# Replacements in a minibinder against an IS701-like transposase domain

The target was a transposase IS701-like DDE domain-containing protein from Actinomycetes, and the binder was a helical miniprotein of 65 residues.

Target sequence: MYSTGPGPLLHYFQWLEDVFTRAEPRRHAYKYLCWLLSRPAPPGSEDGRNRLLTTARWDEDQVRDRVRDLVVGHLGSRKTSLVISEEGFVKKGSSSAGVTRQYCATSGRIENCQIGVFLLHRDTTGNTVAIDRELLIPPPWAENPAARRHAGIPDRRQCASREAAALAMINRALDSGMPARWVVADAPYYGDSAAFRRALEHRRVPYVLASNAGSPLVSQRAAPGGYVRWQLGRREGGSYVCYAPARTDLGELAAAASYSQAVPAHFASARGEAGLDRYSVRKWRSWYRHMTLAMFAHAVLRITACRPTTLLPN

Starting binder sequence: MVDKAEIVKKYNLSEKDQEKIIRIYAKENGLPYDTSISASAQLPYIISMSDPETIKSLYEKLKEQ

Co-folded model of the target and the binder:
Amino acid sequence: MYSTGPGPLLHYFQWLEDVFTRAEPRRHAYKYLCWLLSRPAPPGSEDGRNRLLTTARWDEDQVRDRVRDLVVGHLGSRKTSLVISEEGFVKKGSSSAGVTRQYCATSGRIENCQIGVFLLHRDTTGNTVAIDRELLIPPPWAENPAARRHAGIPDRRQCASREAAALAMINRALDSGMPARWVVADAPYYGDSAAFRRALEHRRVPYVLASNAGSPLVSQRAAPGGYVRWQLGRREGGSYVCYAPARTDLGELAAAASYSQAVPAHFASARGEAGLDRYSVRKWRSWYRHMTLAMFAHAVLRITACRPTTLLPN
Amino acid sequence: MVDKAEIVKKYNLSEKDQEKIIRIYAKENGLPYDTSISASAQLPYIISMSDPETIKSLYEKLKEQ
Repeated sequence: MYSTGPGPLLHYFQWLEDVFTRAEPRRHAYKYLCWLLSRPAPPGSEDGRNRLLTTARWDEDQVRDRVRDLVVGHLGSRKTSLVISEEGFVKKGSSSAGVTRQYCATSGRIENCQIGVFLLHRDTTGNTVAIDRELLIPPPWAENPAARRHAGIPDRRQCASREAAALAMINRALDSGMPARWVVADAPYYGDSAAFRRALEHRRVPYVLASNAGSPLVSQRAAPGGYVRWQLGRREGGSYVCYAPARTDLGELAAAASYSQAVPAHFASARGEAGLDRYSVRKWRSWYRHMTLAMFAHAVLRITACRPTTLLPN
Repeated sequence: MVDKAEIVKKYNLSEKDQEKIIRIYAKENGLPYDTSISASAQLPYIISMSDPETIKSLYEKLKEQ
């Protein structure tokens, strides 16, 4: 494992400098990334960090797009897969945007938590890097305009379901021109949603998605354009629902189904090495700002680990 | 896995024997078997989803039939 000290971060931070058009936010963004990568965190004032996530002028969606472009440029190929995933962030109190008692896959139990839905880029070696994020706005918040306004959640753009969040993220990735060999998820929300499957099929995006629906060991049906829909029975119950070109081998479907196994280790690394859960901000926009900067920090680590520091461009 | 590929290569099953393996697997796991799909098409799924010891056990049960 190669060190990610200031050299590699400084190198990749150059691709963000024009997002931070004012010097003070730019300086604080670099310091924030250093802070996220530090273990233990250096001592110092939190005022600059708090202002960066709240009042500073910069576009966290532009940073999101730069993270995606960086990851695709260094790790991408026509065999890239997209893994839909989520991470729970346990919180005290009721003020954090989208917080409620809900199932937290991270802990395996009901927690008072925020749920982030993440899109992971998986390269051919199985290395994963998050390229997009959406905060889940669960029913108690979706049905409470006053709470949403208090937390700064926009009236228009809220991701009330995992399926909607994932589809928005996948469409952003595909609209940017990146290829996706597979879209994969092991949580049954996606495979159980006919609307989600139809949206992917409309774009001819192959997928392998867990589903609660039972199935024979293998069943299949022709689909338009030389594609096939499969349903694959699972030992533990439920199935995988799949869509891909007719010539696809069922071993390939099984392999893609396994890609979600990397999700727990991905988030353990993101939390432990890049400070993914190292935040106290409660507002909707501040969550996106923190998560996007943490994703950038983690992307630098994952790219650097795949490209030894002696091979970095001058 | 390397161990899986060696096991499969070693046994070189006929289509008829592949069908028997699939029926054994389906029965043991409570999964209905769809005869409209060839055994050679279904077997890669079973192999990919199973550890090497499970594959070896399935092949041993074939000999008992």

The site combined strand residues of the target (Val218, Gln220, Leu232, Gly233, Arg234, Tyr240), loop residues (Pro216, Leu217, Arg235, Asp249) and a helical stretch from Leu250 to Ala254. Much of it was nonpolar, with some charged side chains alongside. The starting binder met it mainly through helix 3, helix 2 and the loop between them.

All the structures and binding outcomes below came from computation, and none was measured. Each mutant was built on, and compared with, the best design up to that point, called the baseline.

Mutant 1. T54E replaced a threonine in binder helix 4 that only grazed the target's Arg235. Predicted affinity was higher, and the mutant became the baseline. Glu54 formed a salt bridge with Arg235. The binder's Met49 also gained a backbone hydrogen bond to that arginine, while its Tyr25 lost contact with it. The longer, negatively charged side chain probably helped by pairing with a positive group that threonine could hardly reach.

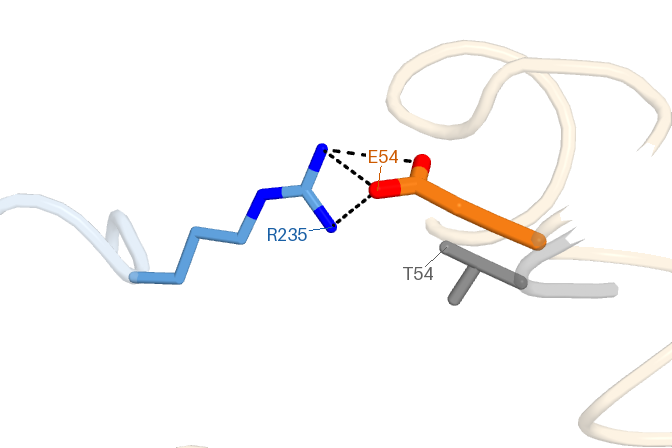
T54E is shown beside the target's Arg235, with the old side chain in gray, the new one in orange and the target in blue. These views use one predicted model apiece and draw its polar contacts as dashes; the description keeps to bonds found in a majority of the models.

Mutant 2. P32E and P44E were made together. Pro32, in the binder's loop, had rested on the target's Pro216 and shared a main-chain hydrogen bond with Leu217, while Pro44, in helix 3, had lain against the target's Asp249. The modelled interaction got stronger, and both replacements were carried forward. Glu32 kept the hydrogen bond but left Pro216. Glu44 touched Gly251 and sat near the like charge of Asp249, and the binder's Leu31 lost contact with Arg234. These contacts did not explain the gain, and neither replacement could be credited separately.

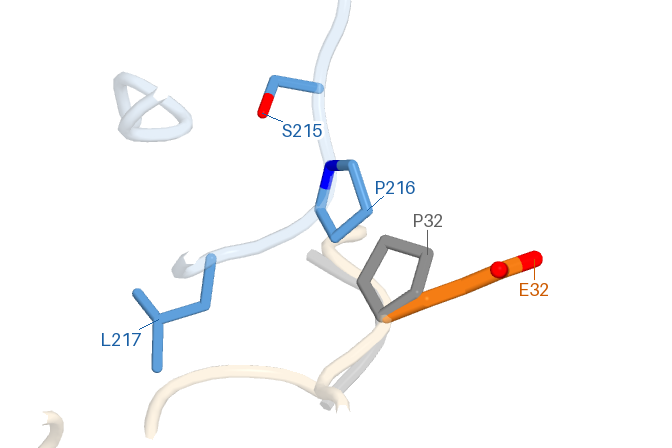
P32E is shown with the target's Ser215, Pro216 and Leu217.

Mutant 3. Y45S replaced a tyrosine in binder helix 3 that nestled among the target's Leu217, Leu232, Leu250 and Ala254 and hydrogen-bonded to the backbone of Gly233. Predicted binding was far weaker, and the baseline stood. The mutant could not be placed on the target with confidence, so no new contacts could be assigned. Serine has a hydroxyl, but it was probably much too short to fill the space among the leucines or reach Gly233.

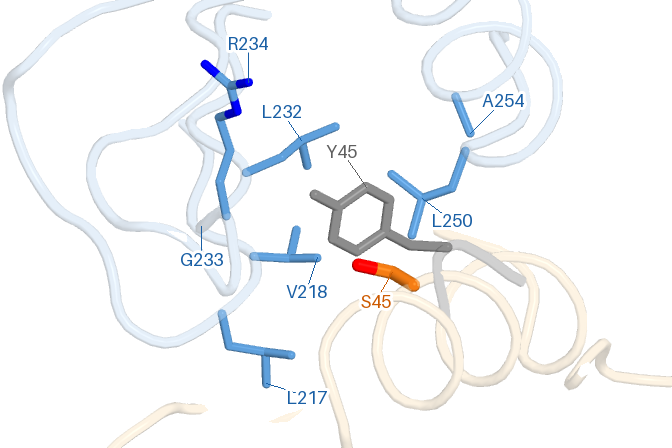
Y45S is shown with target residues including Leu217, Leu232, Gly233 and Leu250.

Mutant 4. Y45A put a methyl group in place of the same tyrosine, with its nonpolar contacts and its bond to the target's Gly233. The replacement was predicted to be very harmful and was dropped. Again no reliable binding arrangement emerged. Small polar and small nonpolar side chains had fared alike, suggesting that the tyrosine anchored the binder.

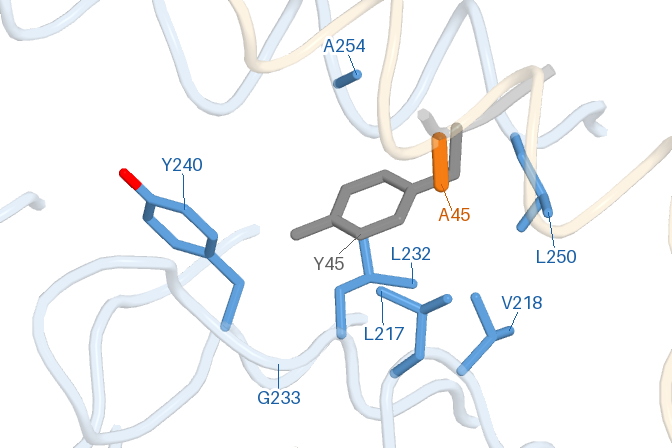
Y45A is shown with target residues including Leu217, Leu232, Gly233 and Ala254.

Mutant 5. I46M changed the next residue of binder helix 3, an isoleucine that leaned on the target's Leu217. Predicted affinity was lower, so isoleucine stayed. Met46 made no lasting contact with the target, although the binder's Glu32 now touched Pro216 and its Tyr45 touched Val218. The branched, stiffer isoleucine probably held against Leu217 better than a flexible methionine could.

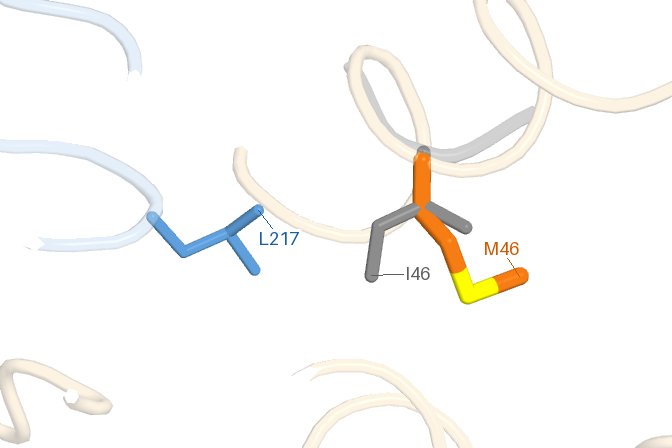
I46M is shown beside the target's Leu217.

Mutant 6. N29D and E32S were combined. Asn29, in binder helix 2, had lain against the target's Arg235, and Glu32 had shared the main-chain hydrogen bond with Leu217. The modelled interaction got much weaker, and neither replacement was kept. Asp29 still touched Arg235 but formed no salt bridge, and Ser32 preserved the main-chain bond. The binder's Met49 lost its backbone hydrogen bond to Arg235 and gained contact with Tyr240, while its Tyr25 returned to Arg235. A disturbed arrangement around the arginine may have contributed, but the loss could not be assigned to either replacement.

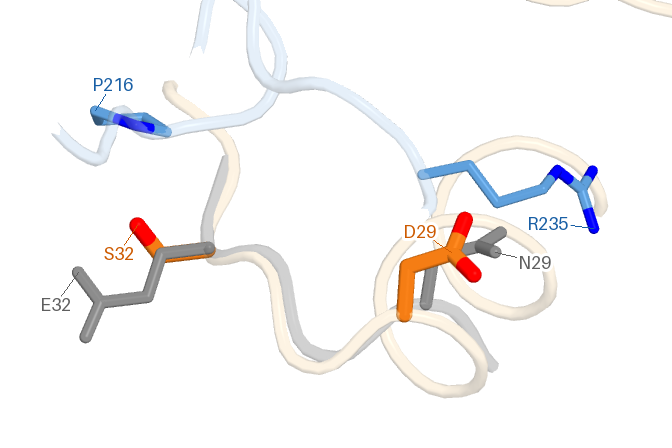
E32S and N29D are shown with the target's Pro216 and Arg235.

Mutant 7. Q42L replaced a glutamine in binder helix 3 that touched the target's Val218. This was expected to hurt binding, and the baseline was retained. Leu42 reached both Leu217 and Val218, so the added nonpolar contact brought no predicted benefit. The contacts did not account for the result, though leucine's shape or its lack of a polar group may have suited the position poorly.

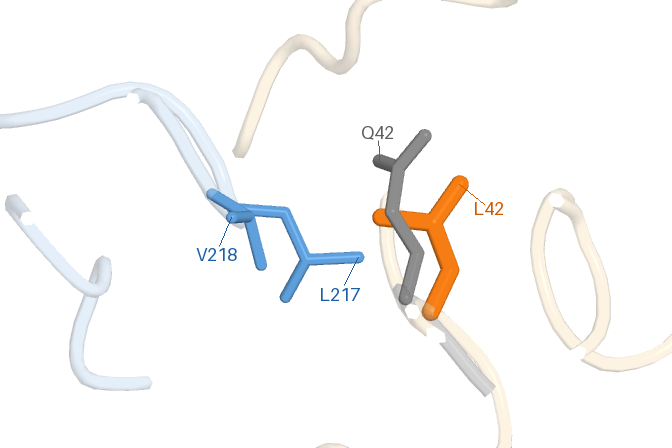
Q42L is shown with the target's Leu217 and Val218.

Mutant 8. M49S shortened a residue of binder helix 3 that touched the target's Ala254 and made a backbone hydrogen bond to Arg235. Predicted affinity was about the same, and the replacement was not adopted. Ser49 kept the hydrogen bond and gave up Ala254. A backbone bond need not depend on the side chain, and methionine's contact with the alanine apparently added little.

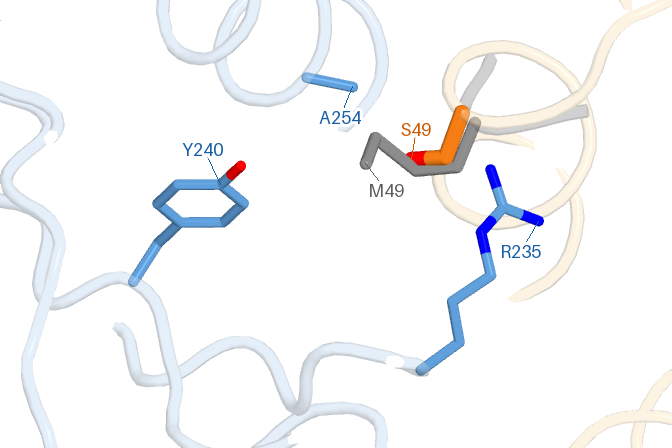
M49S is shown with the target's Arg235, Tyr240 and Ala254.

Mutant 9. Y45W enlarged the binder's aromatic residue that sat among the target's Leu217, Leu232, Leu250 and Ala254 and bonded to Gly233. Predicted binding was much weaker, and tyrosine stayed. Trp45 retained all those contacts, including the hydrogen bond, and also reached Val218, Tyr240 and Leu253. Its neighbors shifted: the binder's Leu31 left Leu217, Gln42 met it, and Glu44 moved from Gly251 to Leu250. The larger ring system probably fitted only by displacing the surrounding interface, so its extra contacts did not mean a better fit.

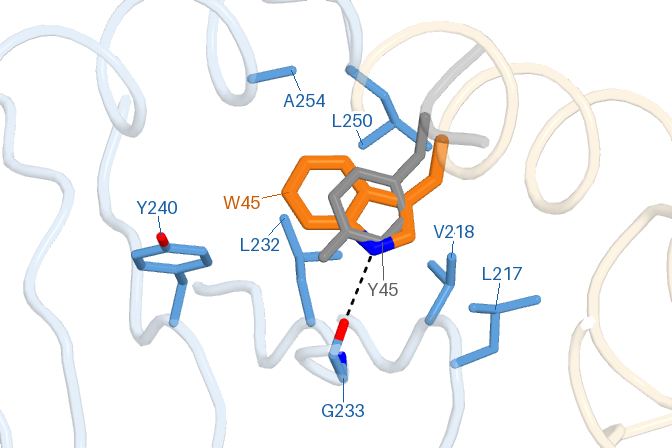
Y45W is shown with target residues including Leu217, Val218, Leu232, Gly233 and Tyr240.

Mutant 10. Y45F and E54R were made together. The first removed the hydroxyl through which the binder's Tyr45 bonded to the target's Gly233, and the second reversed the charge that had paired with Arg235. Predicted affinity was far lower, and both were discarded. Phe45 kept the nonpolar contacts but lacked the hydrogen bond. Arg54 lay against Arg235, bringing positive charges together, and the binder's Met49 lost its backbone bond to that residue. The missing hydroxyl and the repulsion were both plausible causes, and their shares could not be separated.

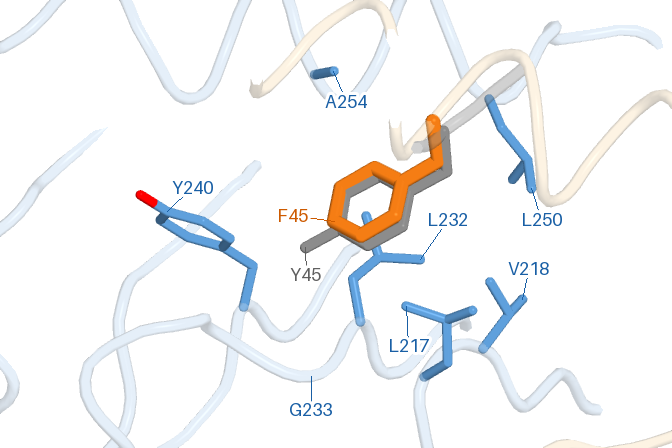
Y45F is shown with target residues including Leu217, Leu232, Gly233 and Leu250.

Mutant 11. Q42H returned to the binder glutamine that lay against the target's Val218. The replacement was predicted to be helpful, and this mutant became the baseline. His42 touched both Leu217 and Val218, while the binder's Glu32 gained contact with Pro216 and its Tyr45 with Val218. Leucine at this position had reached the same target residues with the opposite result, so reach alone was no explanation. A flat ring that could cover nonpolar surface while remaining polar may have been the better match.

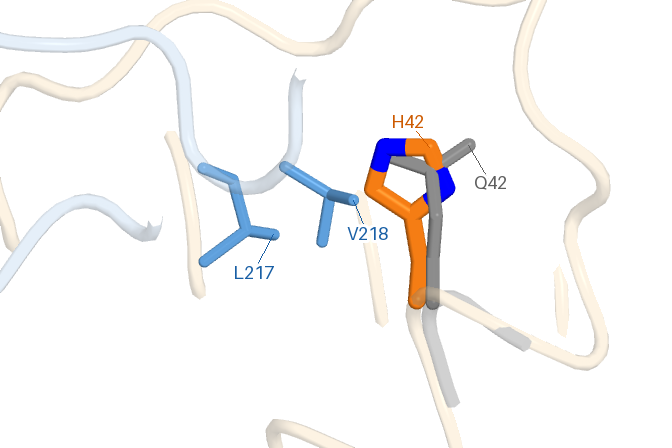
Q42H is shown with the target's Leu217 and Val218.

Mutant 12. S48A removed the hydroxyl from a serine in binder helix 3 that only brushed the target's Gly251 and Ala254. The modelled interaction was essentially unchanged, and serine was retained. Ala48 made the same faint contacts, and the binder's Glu44 lost touch with Gly251. The hydroxyl evidently contributed little, and either small side chain seemed to fit.

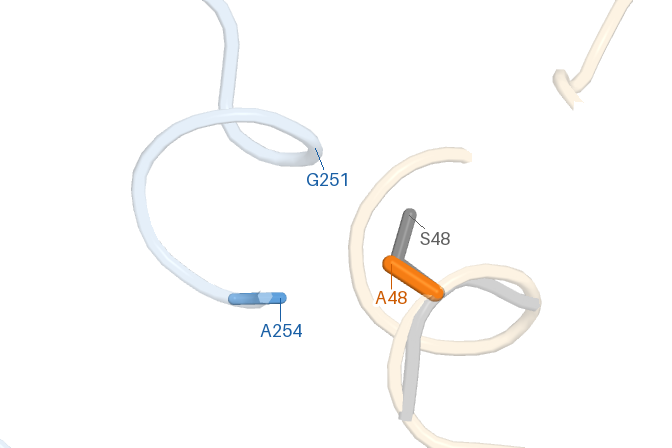
S48A is shown with the target's Gly251 and Ala254.

Mutant 13. S48I put a larger, branched side chain in place of that serine, which had scarcely met the target's Gly251 and Ala254. It was expected to hurt binding greatly and was not kept. Ile48 pressed directly on both residues. Glycine and alanine let another helix approach closely, and the added bulk probably crowded a gap that had room only for something like serine or alanine.

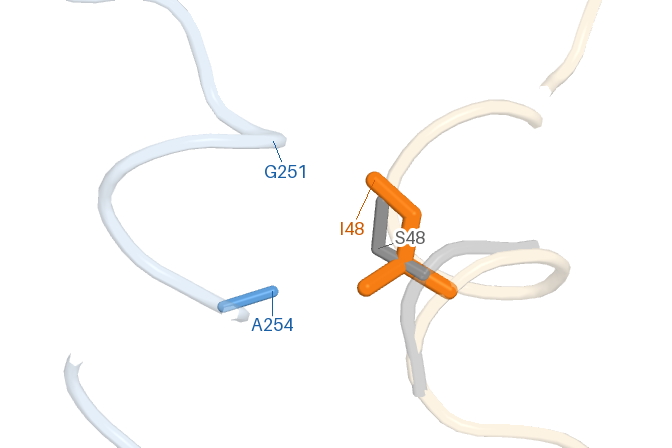
S48I is shown with the target's Gly251 and Ala254.

Mutant 14. R23K exchanged an arginine in binder helix 2 that had no persistent contact with the target. The replacement was predicted to be harmless but offered no clear gain, so the baseline stood. Lys23 also stayed clear of the target. Keeping the same charge away from the interface probably left little to change.

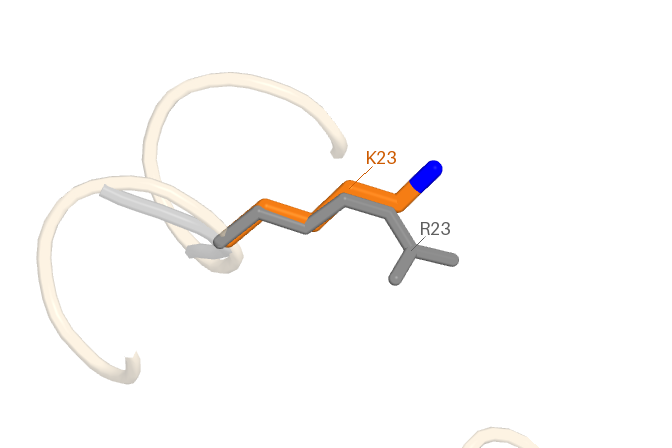
R23K is shown with no target residue near enough to be drawn.

Mutant 15. M49S was made again, now on the baseline containing His42, where Met49 still touched the target's Ala254 and made its backbone bond to Arg235. Predicted affinity hardly moved, and methionine stayed. Ser49 again kept the bond and lost Ala254, while the binder's Met1 gained contact with Ala255 and its Ser48 settled against Gly251. The agreement between the two backgrounds suggested that the long side chain was dispensable.

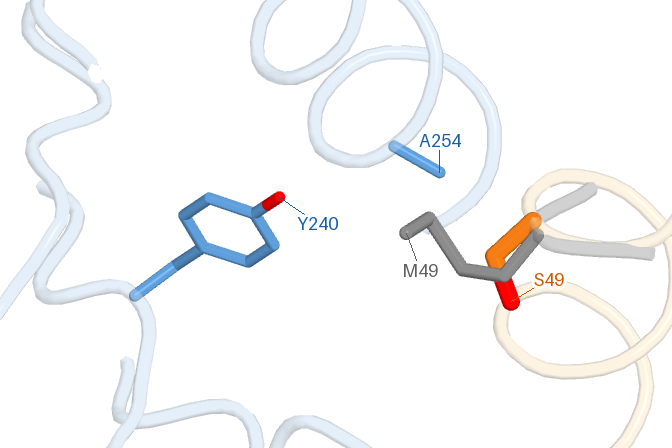
M49S is shown with the target's Tyr240 and Ala254.

The best design overall was mutant 11, which carried P32E, Q42H, P44E and T54E. Its predicted binding was far stronger than that of the starting binder, and its interface was modelled with confidence.

Final binder sequence: MVDKAEIVKKYNLSEKDQEKIIRIYAKENGLEYDTSISASAHLEYIISMSDPEEIKSLYEKLKEQ

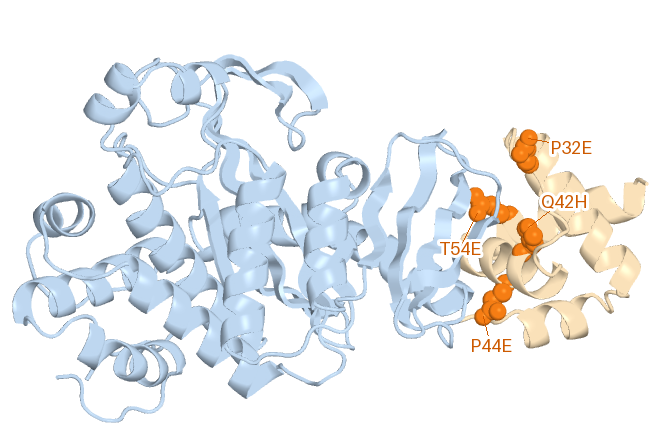
The whole final complex is shown with the target in pale blue, the binder in pale orange and the side chains that differ from the start as orange spheres.

The predictions favored a binder built around Tyr45, with its ring among the target's Leu217, Val218, Leu232 and Leu250 and its hydroxyl bonded to the backbone of Gly233. Serine, alanine and tryptophan each made predicted binding far weaker there, while phenylalanine was never tried alone. Around the target's Leu217, the predictions favored isoleucine over methionine at binder position 46, and histidine over glutamine or leucine at 42. The binder's Tyr25, Leu31 and Ile37 completed the nonpolar contact but were not varied.

Opposite the target's Arg235, the predictions favored glutamate at binder position 54. Position 48 needed to stay small against Gly251 and Ala254, whereas position 49 kept its backbone bond with either methionine or serine. The main-chain bond from position 32 to Leu217 survived every side chain tried, and the glutamates at 32 and 44 were supported only as a pair. The changes that the predictions advised most strongly against were shrinking or enlarging Tyr45, adding bulk at 48, and the combinations N29D with E32S and Y45F with E54R.